The target is a globin from Cellvibrionaceae, and the binder is a nanobody (VHH).

Target sequence: MSHTKSQKMEEILELAANALGDITSLVLREFYQRCPEAKEMFSNLSYGNSTNLEASMVDAALYCMMNWIDRPLDVTSKLENAVPLHDYWNVPVEYCVKFQRAVFDVIKRAIEDQELHEFLGEIQQELVSTIENVSKVES

Starting nanobody: QVQLVESGGGLVQAGGSLRLSCAASGITFSNSSMAWYRQDPGKQRALVARILIFGFTSYDDSVKGRFTISRDNAKNTVHLQMNSLKPEDTAVYYCNAFDWDSYQDYWGQGTQVTVSS

Predicted starting complex, target first:
């Protein structure tokens, strides 16, 4: 049976879940290396409970990744609600993009198959473009 | 209609073990992120461990290596295996579900864990 996009994403996520232990720690390390200033910003926004915020961000990014193929309208709707709140809090939208990229890069580490790796790159570009587009809506 | 029922709490000596269980009904369990939170008096609930729909896990640093979260989608249950318990682990522990279909958080009533010296 040929692999559909949905089947490829499920395979990737299963491989990553089996291979990676604490994905939240890996993602946060990757993200904070790219955006060291964000650590203080998120601590301020969370009033000292940054662990809950950080885990929720990873959960949301994984949800977007897992559901982009089969539920793109649902993912887009959730992003349309969440991304503009970052502007309200004076959090640059580039952090949303960088966070989603960090999640993809951590997941890619568990994947050696080149076809799956290239597929992830395509989905990454689609999601990142969507995040950027929702941040620019003038409506 | 949604129910999260925790069990397995109690009193245990330091160094001992407990296994918390949470039985869920009324949610789309297979499309829910499940978690255990703890609450100390006068504080907000804090994440202890989370398990996502494909089995990704995350843990608070203070429990890594000692606690293990797991889920059984066939039985709609989530568990927290708590090993090498310390007095600092004393708290009320809550089961949480975030159901991605309803976009709602649900909470159990909590179970007390007390670790004595």
């Amino acid at each position: 049976m040929s692999h559909t996009k949905s089947q490829k994403m499920e395979e990737i996520l299963e491989l990553a879940a089996n291979a990676l232990g604490d994905i939240t720690s890996l993602v946060l390390r990757e993200f904070y290396q790219r955006c060291p200033e964000a650590k203080e910003m998120f601590s301020n926004l969370s009033y000292g409970n940054s662990t809950n915020l950080e885990a929720s961000m990873v959960d949301a990014a994984l949800y977007c990744m897992m559901n982009w193929i089969d539920r793109p309208l649902d993912v887009t709707s959730k992003l349309e609600n969440a991304v503009p709140l970052h502007d309200y809090w004076n959090v640059p939208v580039e952090y949303c993009v960088k966070f989603q990229r960090a999640v993809f890069d951590v997941i890619k580490r568990a994947i050696e198959d080149q076809e799956l790796h290239e597929f992830l790159g395509e989905i990454q570009q689609e999601l990142v473009s969507t995040i950027e587009n929702v941040s620019k809506v003038e409506s | 209609q949604v129910q999260l029922v925790e069990s397995g709490g109690g009193l245990v000596q330091a160094g001992g073990s407990l296994r918390l269980s949470c039985a869920a009904s009324g949610i789309t369990f297979s499309n829910s992120s499940m978690a255990w939170y703890r609450q100390d008096p006068g504080k907000q609930r804090a994440l202890v461990a989370r398990i996502l729909i494909f089995g990704f896990t995350s843990y608070d640093d203070s429990v890594k290596g000692r606690f293990t979260i797991s889920r059984d989608n066939a039985k709609n249950t989530v568990h927290l295996q708590m090993n090498s318990l310390k007095p600092e682990d004393t708290a009320v522990y809550y089961c949480n579900a975030f159901d991605w279909d309803s976009y709602q958080d649900y909470w159990g009533q909590g179970t007390q864990v007390t670790v004595s010296s």

The site is mostly helical. On the target, L13, A16, A17, I23, L62 and M66 offer a nonpolar surface, with D22 and T24 at its edge. The stretch from T51 to N67 presents the acidic D59 and the aromatic Y63, and the basic R71 and K78 lie nearby.

Residues are numbered sequentially along each chain, not by an antibody scheme, and every mutation is in the binder. All structures and binding outcomes here are computed predictions, not measurements. Each design is compared with the running best, initially the starting nanobody.

## Design 1: position 52

Problem: Categorise L52K: affinity-enhancing, affinity-reducing, or affinity-neutral.

Solution: Predicted to be affinity-reducing. The binder's L52, in CDR2, rests against target D59 and L62. Lysine might seem a natural partner for D59, but the variant cannot be placed reliably on the target. Burying a charge beside L62 may cost more than a salt bridge could repay.

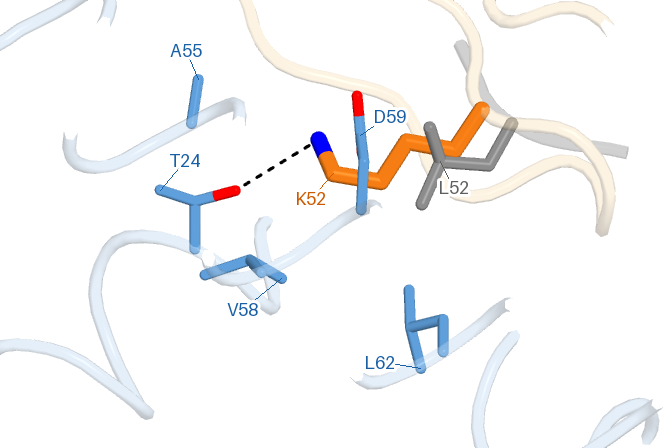
L52K near target D59 and L62, with the old side chain gray, the new one orange and target residues blue. The close-ups each come from a single predicted structure, whose polar contacts are dashed; the text goes by what most predictions agree on, which may be fewer bonds.

## Design 2: positions 52 and 53

Problem: Is binding to the target lower or higher after L52K/I53F?

Solution: Lower, by prediction. The binder's I53, also in CDR2, lies against target M66. Phenylalanine offers more nonpolar surface, yet the binding mode is again uncertain. Since L52K is unfavorable alone, we learn little about F53.

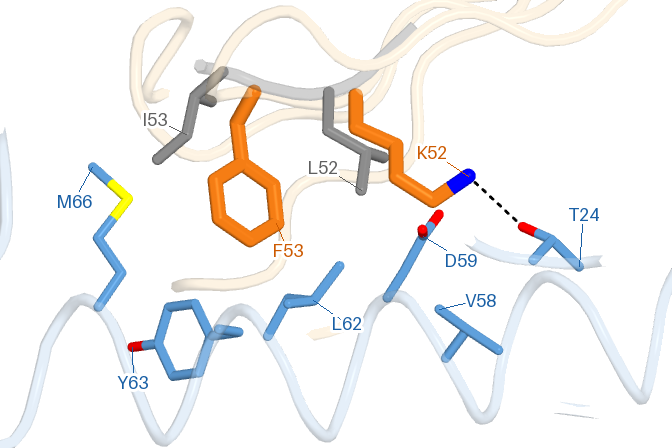
L52K/I53F with target D59, L62, Y63 and M66.

## Design 3: position 50

Problem: Would the R50I variant bind the target more weakly than the running best, or more strongly?

Solution: More weakly, the prediction suggests. The binder's R50, at the start of CDR2, leans on target A55. Isoleucine could suit an alanine, but no dependable complex emerges. Arginine's reach and charge may matter with target S56 and D59 nearby.

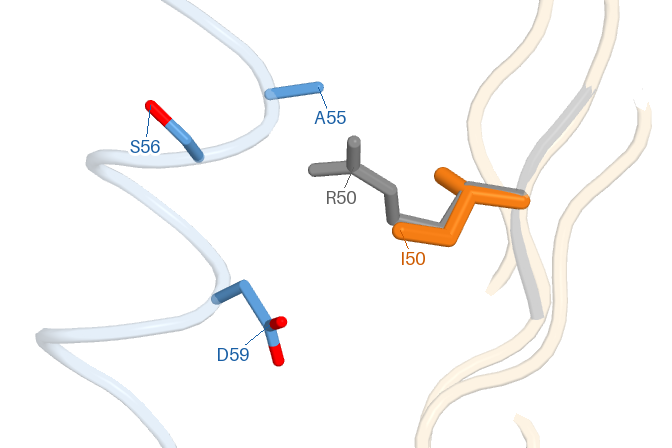
R50I with target A55, S56 and D59.

## Design 4: position 56

Problem: Does F56L leave binding intact?

Solution: No, it is predicted to impair it. The binder's F56, in CDR2, nestles among target L13, A16, A17, I23, L62 and I107. With leucine, the model finds no convincing fit. Though still hydrophobic, it is probably too small to fill this pocket.

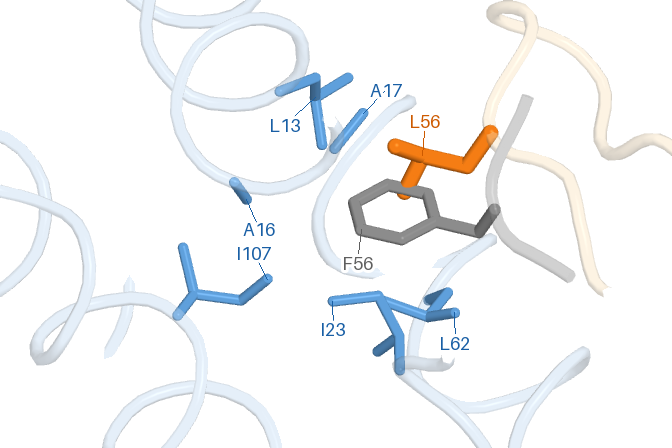
F56L with target L13, A16, A17, I23, L62 and I107.

## Design 5: position 50

Problem: Is R50L affinity-enhancing, affinity-reducing, or affinity-neutral?

Solution: Affinity-reducing, as modelled. Leucine replaces the arginine beside target A55 and, like isoleucine, leaves the docking uncertain. Moving the branch point does not help, which suggests that both lack arginine's length or polar tip.

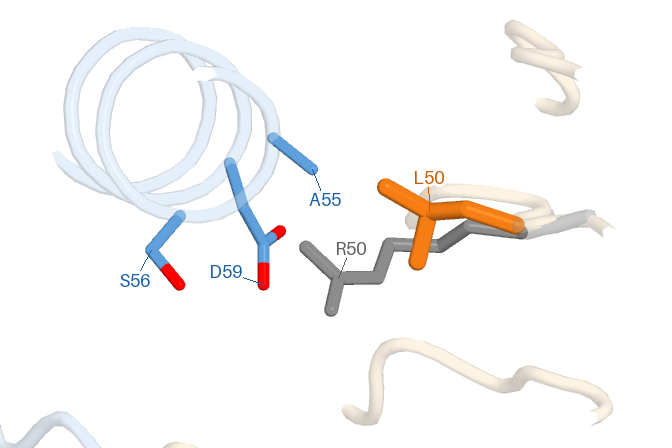
R50L with target A55, S56 and D59.

## Design 6: position 100

Problem: After W100F, is binding lower or higher?

Solution: It is predicted to be lower. The binder's W100, in CDR3, spreads across target D59, A60, Y63 and K78. The phenylalanine variant has no trustworthy placement. Its ring is smaller and cannot donate a hydrogen bond, and either loss could matter.

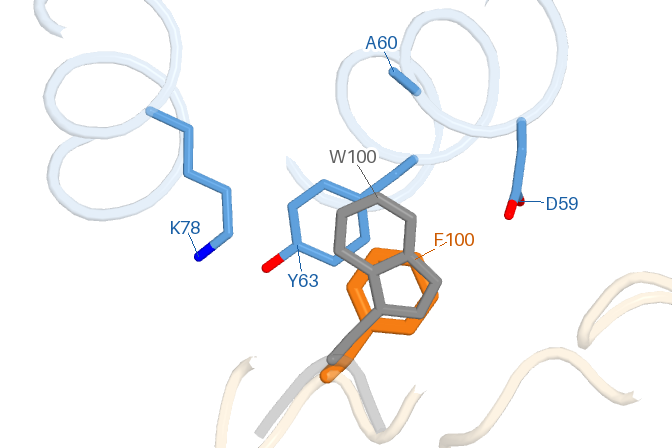
W100F, laid onto the earlier design's pose, with target D59, A60, Y63 and K78.

## Design 7: positions 58 and 101

Problem: Would S58R/D101N bind more weakly than the running best, or more strongly?

Solution: More weakly, on this prediction. The binder's S58, in CDR2, hydrogen-bonds to target T24, while D101, in CDR3, forms a salt bridge with target R71. The variant's orientation is unresolved. Arginine may crowd the serine's spot and asparagine removes the bridging charge, but we cannot separate the effects.

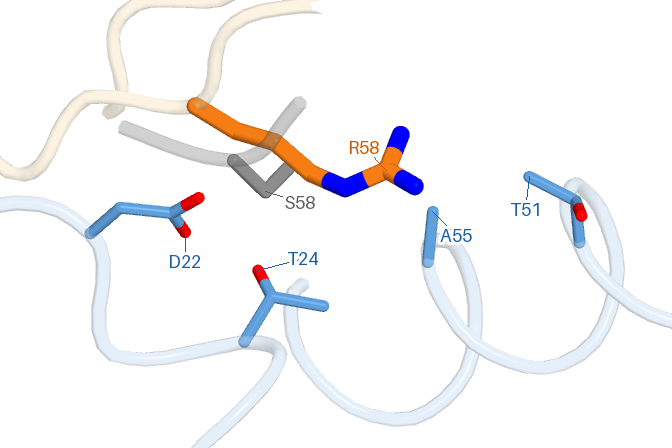
S58R with target D22, T24, T51 and A55.

## Design 8: positions 54 and 101

Problem: Does F54L/D101G leave binding intact?

Solution: No, computed binding suffers. The binder's F54, in CDR2, contacts target L13 and M66. This pair shrinks that side chain and removes the acid facing target R71, and no reliable complex results. Either mutation could be responsible.

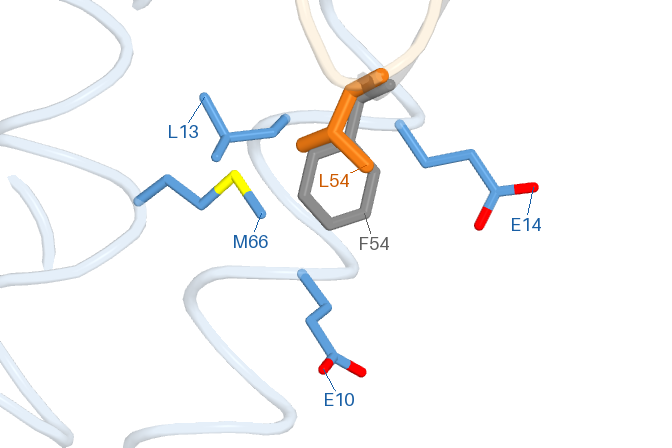
F54L with target E10, L13, E14 and M66.

## Design 9: positions 30 and 53

Problem: Categorise S30R/I53L: affinity-enhancing, affinity-reducing, or affinity-neutral.

Solution: Predicted to be affinity-enhancing. The binder's S30, in CDR1, has no lasting target contact, whereas R30 just reaches the acidic E10. Where I53 meets target M66, L53 meets Y63. The binder's W100 also gains a hydrogen bond to target D59.

Charge attraction and a better nonpolar fit are both plausible, and neither mutation can claim the gain alone. Both enter the running best.

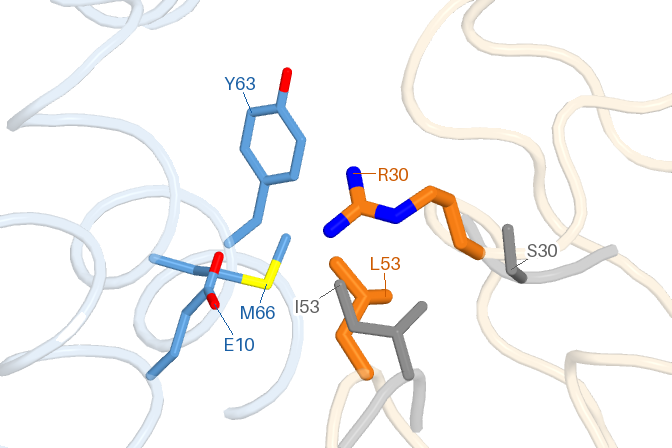
S30R/I53L with target E10, Y63 and M66.

## Design 10: position 53

Problem: Is binding lower or higher after L53V?

Solution: Lower, in the model. Valine gives up leucine's contact with target Y63 and meets M66, as isoleucine does. A new salt bridge between binder R50 and target D59 does not compensate. Valine and isoleucine both branch close to the backbone, so leucine's shape may reach Y63 more easily. L53 stays.

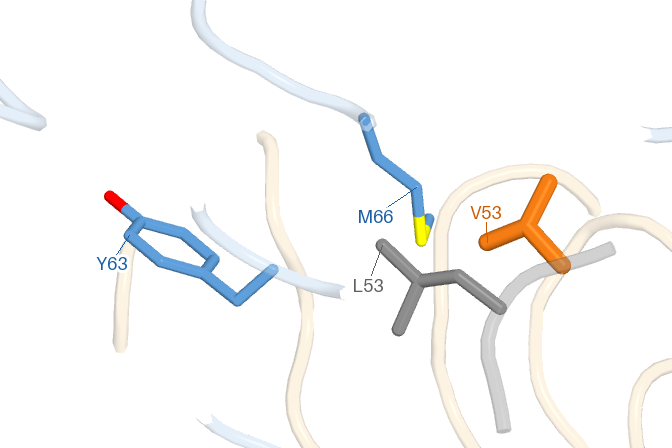
L53V with target Y63 and M66.

## Design 11: positions 31 and 55

Problem: Would N31F/G55N bind more weakly than the running best, or more strongly?

Solution: More strongly, the model suggests. In CDR1, the binder's N31 only grazes target R71, while F31 lies against Y63 and N67. In CDR2, position 55 skims target A17 both before and after. Elsewhere, binder Y37 gains contact with target N52, and binder R50 hydrogen-bonds to target S56.

An aromatic ring beside Y63 is an appealing explanation, but neither mutation is tested alone. Both are carried forward.

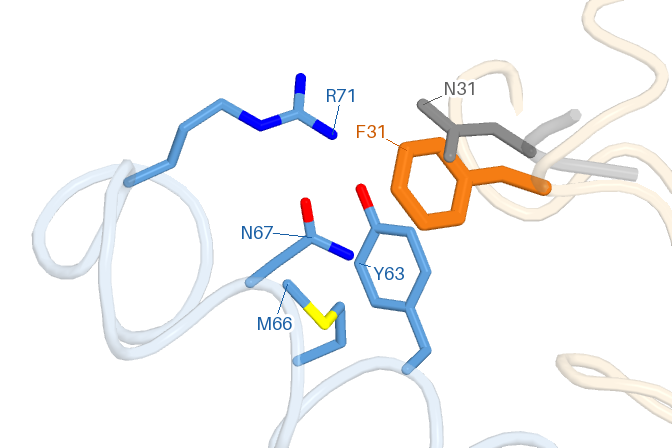
N31F with target Y63, M66, N67 and R71.

## Design 12: position 103

Problem: Does Y103L leave binding intact?

Solution: Yes, and it is predicted to improve it. In the running best, the binder's Y103, in CDR3, has only a glancing contact with target K78. Leucine sits more closely, perhaps suiting the nonpolar stem of that lysine.

Binder F31 also gains target M66, while Y37 loses contact with target N52, R50 loses A55, and W100 loses its hydrogen bond to D59. The gain may therefore not be purely local. L103 is kept.

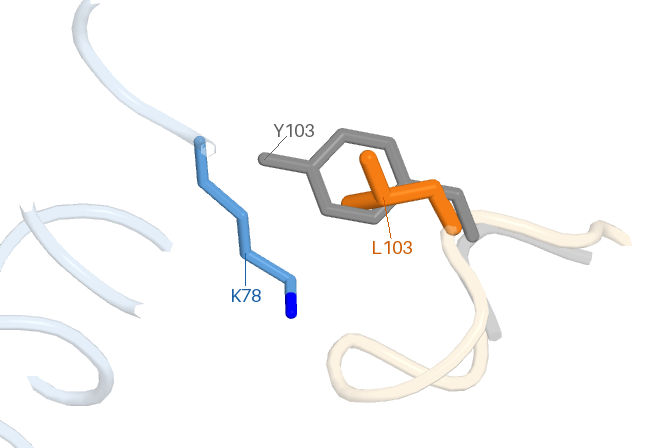
Y103L with target K78.

## Design 13: position 54

Problem: Is F54L, on its own, affinity-enhancing, affinity-reducing, or affinity-neutral?

Solution: Affinity-reducing, by prediction. Leucine keeps target L13 but trades M66 for L62. Binder F56 picks up target G21, while the framework residue L47 loses target T51 and binder L52 loses V58. Leucine may seat the loop less well, and F54 remains in the running best.

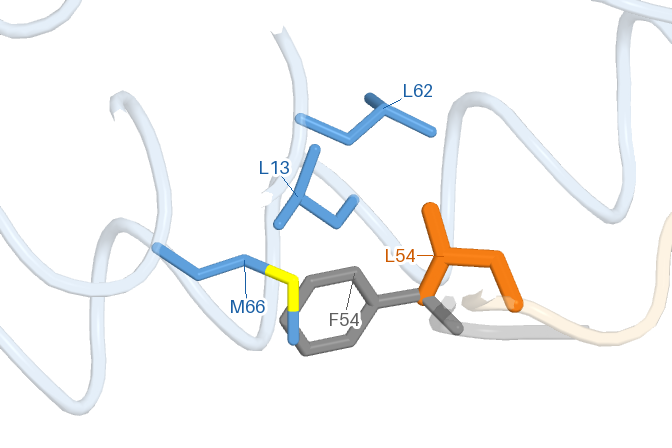
F54L with target L13, L62 and M66.

## Design 14: position 54

Problem: Is binding lower or higher after F54G?

Solution: Much higher, as predicted. Glycine gives up the ring's packing against target L13 and M66, and only brushes them and A17. Binder L53 gains target M66, and R50 regains A55. However, R30 loses a salt bridge with target E10 and approaches the like-charged R71, Y37 loses a hydrogen bond to target N52, and L47 loses T51.

These contacts do not explain so large a gain. Since leucine is worse than phenylalanine, smaller is not simply better. Glycine may allow a backbone shape that neither can easily adopt. G54 joins the running best.

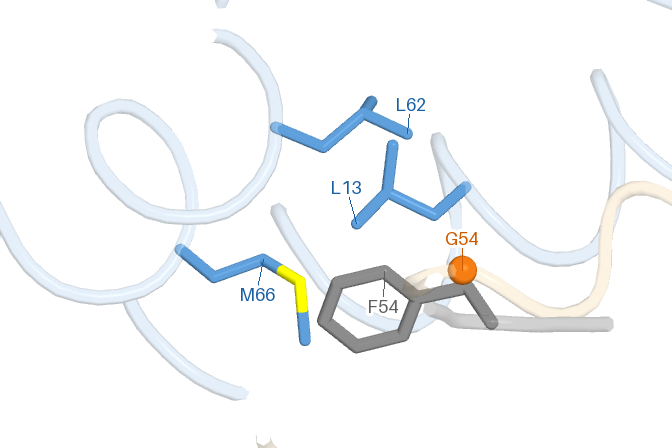
F54G with target L13, L62 and M66.

## Design 15: position 57

Problem: Would T57D bind more weakly than the running best, or more strongly?

Solution: Probably neither; the predictions are roughly equal. The binder's T57, in CDR2, makes a backbone-to-backbone hydrogen bond with target D22, whereas D57 only skirts G21 and D22. Binder S58 loses contact with D22, but R30 no longer sits close to target R71. These changes may offset each other. T57 stays.

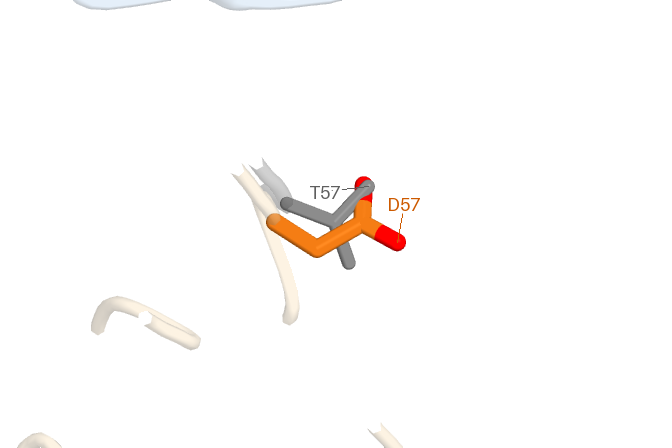
T57D, with no target residue close enough to be drawn.

## Design 16: position 101

Problem: Does D101L leave binding intact?

Solution: No, it is predicted to impair it severely. The binder's D101 now hydrogen-bonds to target Y63, forms a salt bridge with R71, and makes a hydrogen bond involving backbone with K78. Leucine's side chain can offer neither charge nor hydrogen bonds, and the model no longer settles on a complex. The acid seems important, consistent with the paired designs containing D101N and D101G. D101 is retained.

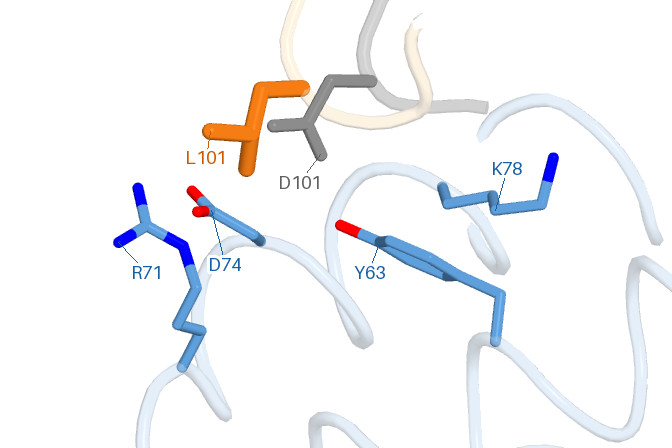
D101L with target Y63, R71, D74 and K78.

## What this target wants

The best design overall is design 14, carrying S30R/N31F/I53L/F54G/G55N/Y103L. Its interface is modelled with confidence, and its predicted binding is far better than the starting nanobody's.

Final nanobody: QVQLVESGGGLVQAGGSLRLSCAASGITFRFSSMAWYRQDPGKQRALVARILLGNFTSYDDSVKGRFTISRDNAKNTVHLQMNSLKPEDTAVYYCNAFDWDSLQDYWGQGTQVTVSS

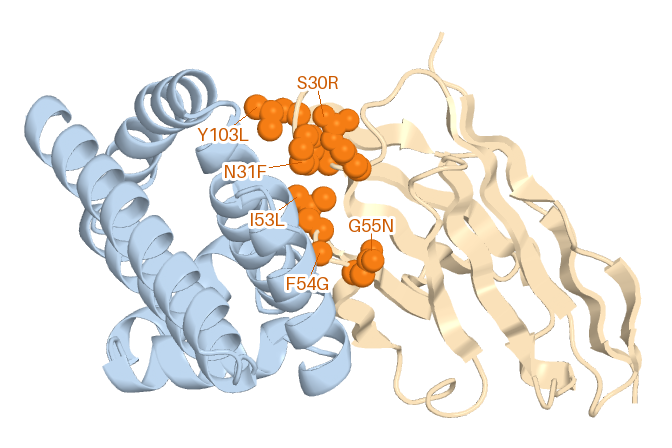
The whole final complex, with the target pale blue, the binder pale orange and side chains that differ from the start as orange spheres.

The predictions favor a hydrophobic CDR2: L52 against target V58 and D59, L53 against L62, Y63 and M66, and the large ring of F56 in the pocket around L13 and I23. Between them, they strongly favor glycine at 54. In CDR3, they favor the broad W100 over target D59, A60 and Y63, and the acidic D101 facing R71. Binder R50 supplies a long polar side chain by target N52 and A55, and S33 hydrogen-bonds to D59.

F31 covers target Y63, M66 and N67, though, like R30 and N55, it is tested only in a pair. Leucine is preferred to tyrosine at 103, although it is not a main contact in the final complex, and position 57 tolerates aspartate.

The predictions argue against lysine at 52, valine at 53, leucine at 54, smaller replacements for F56 or W100, and aliphatic replacements for R50 or D101.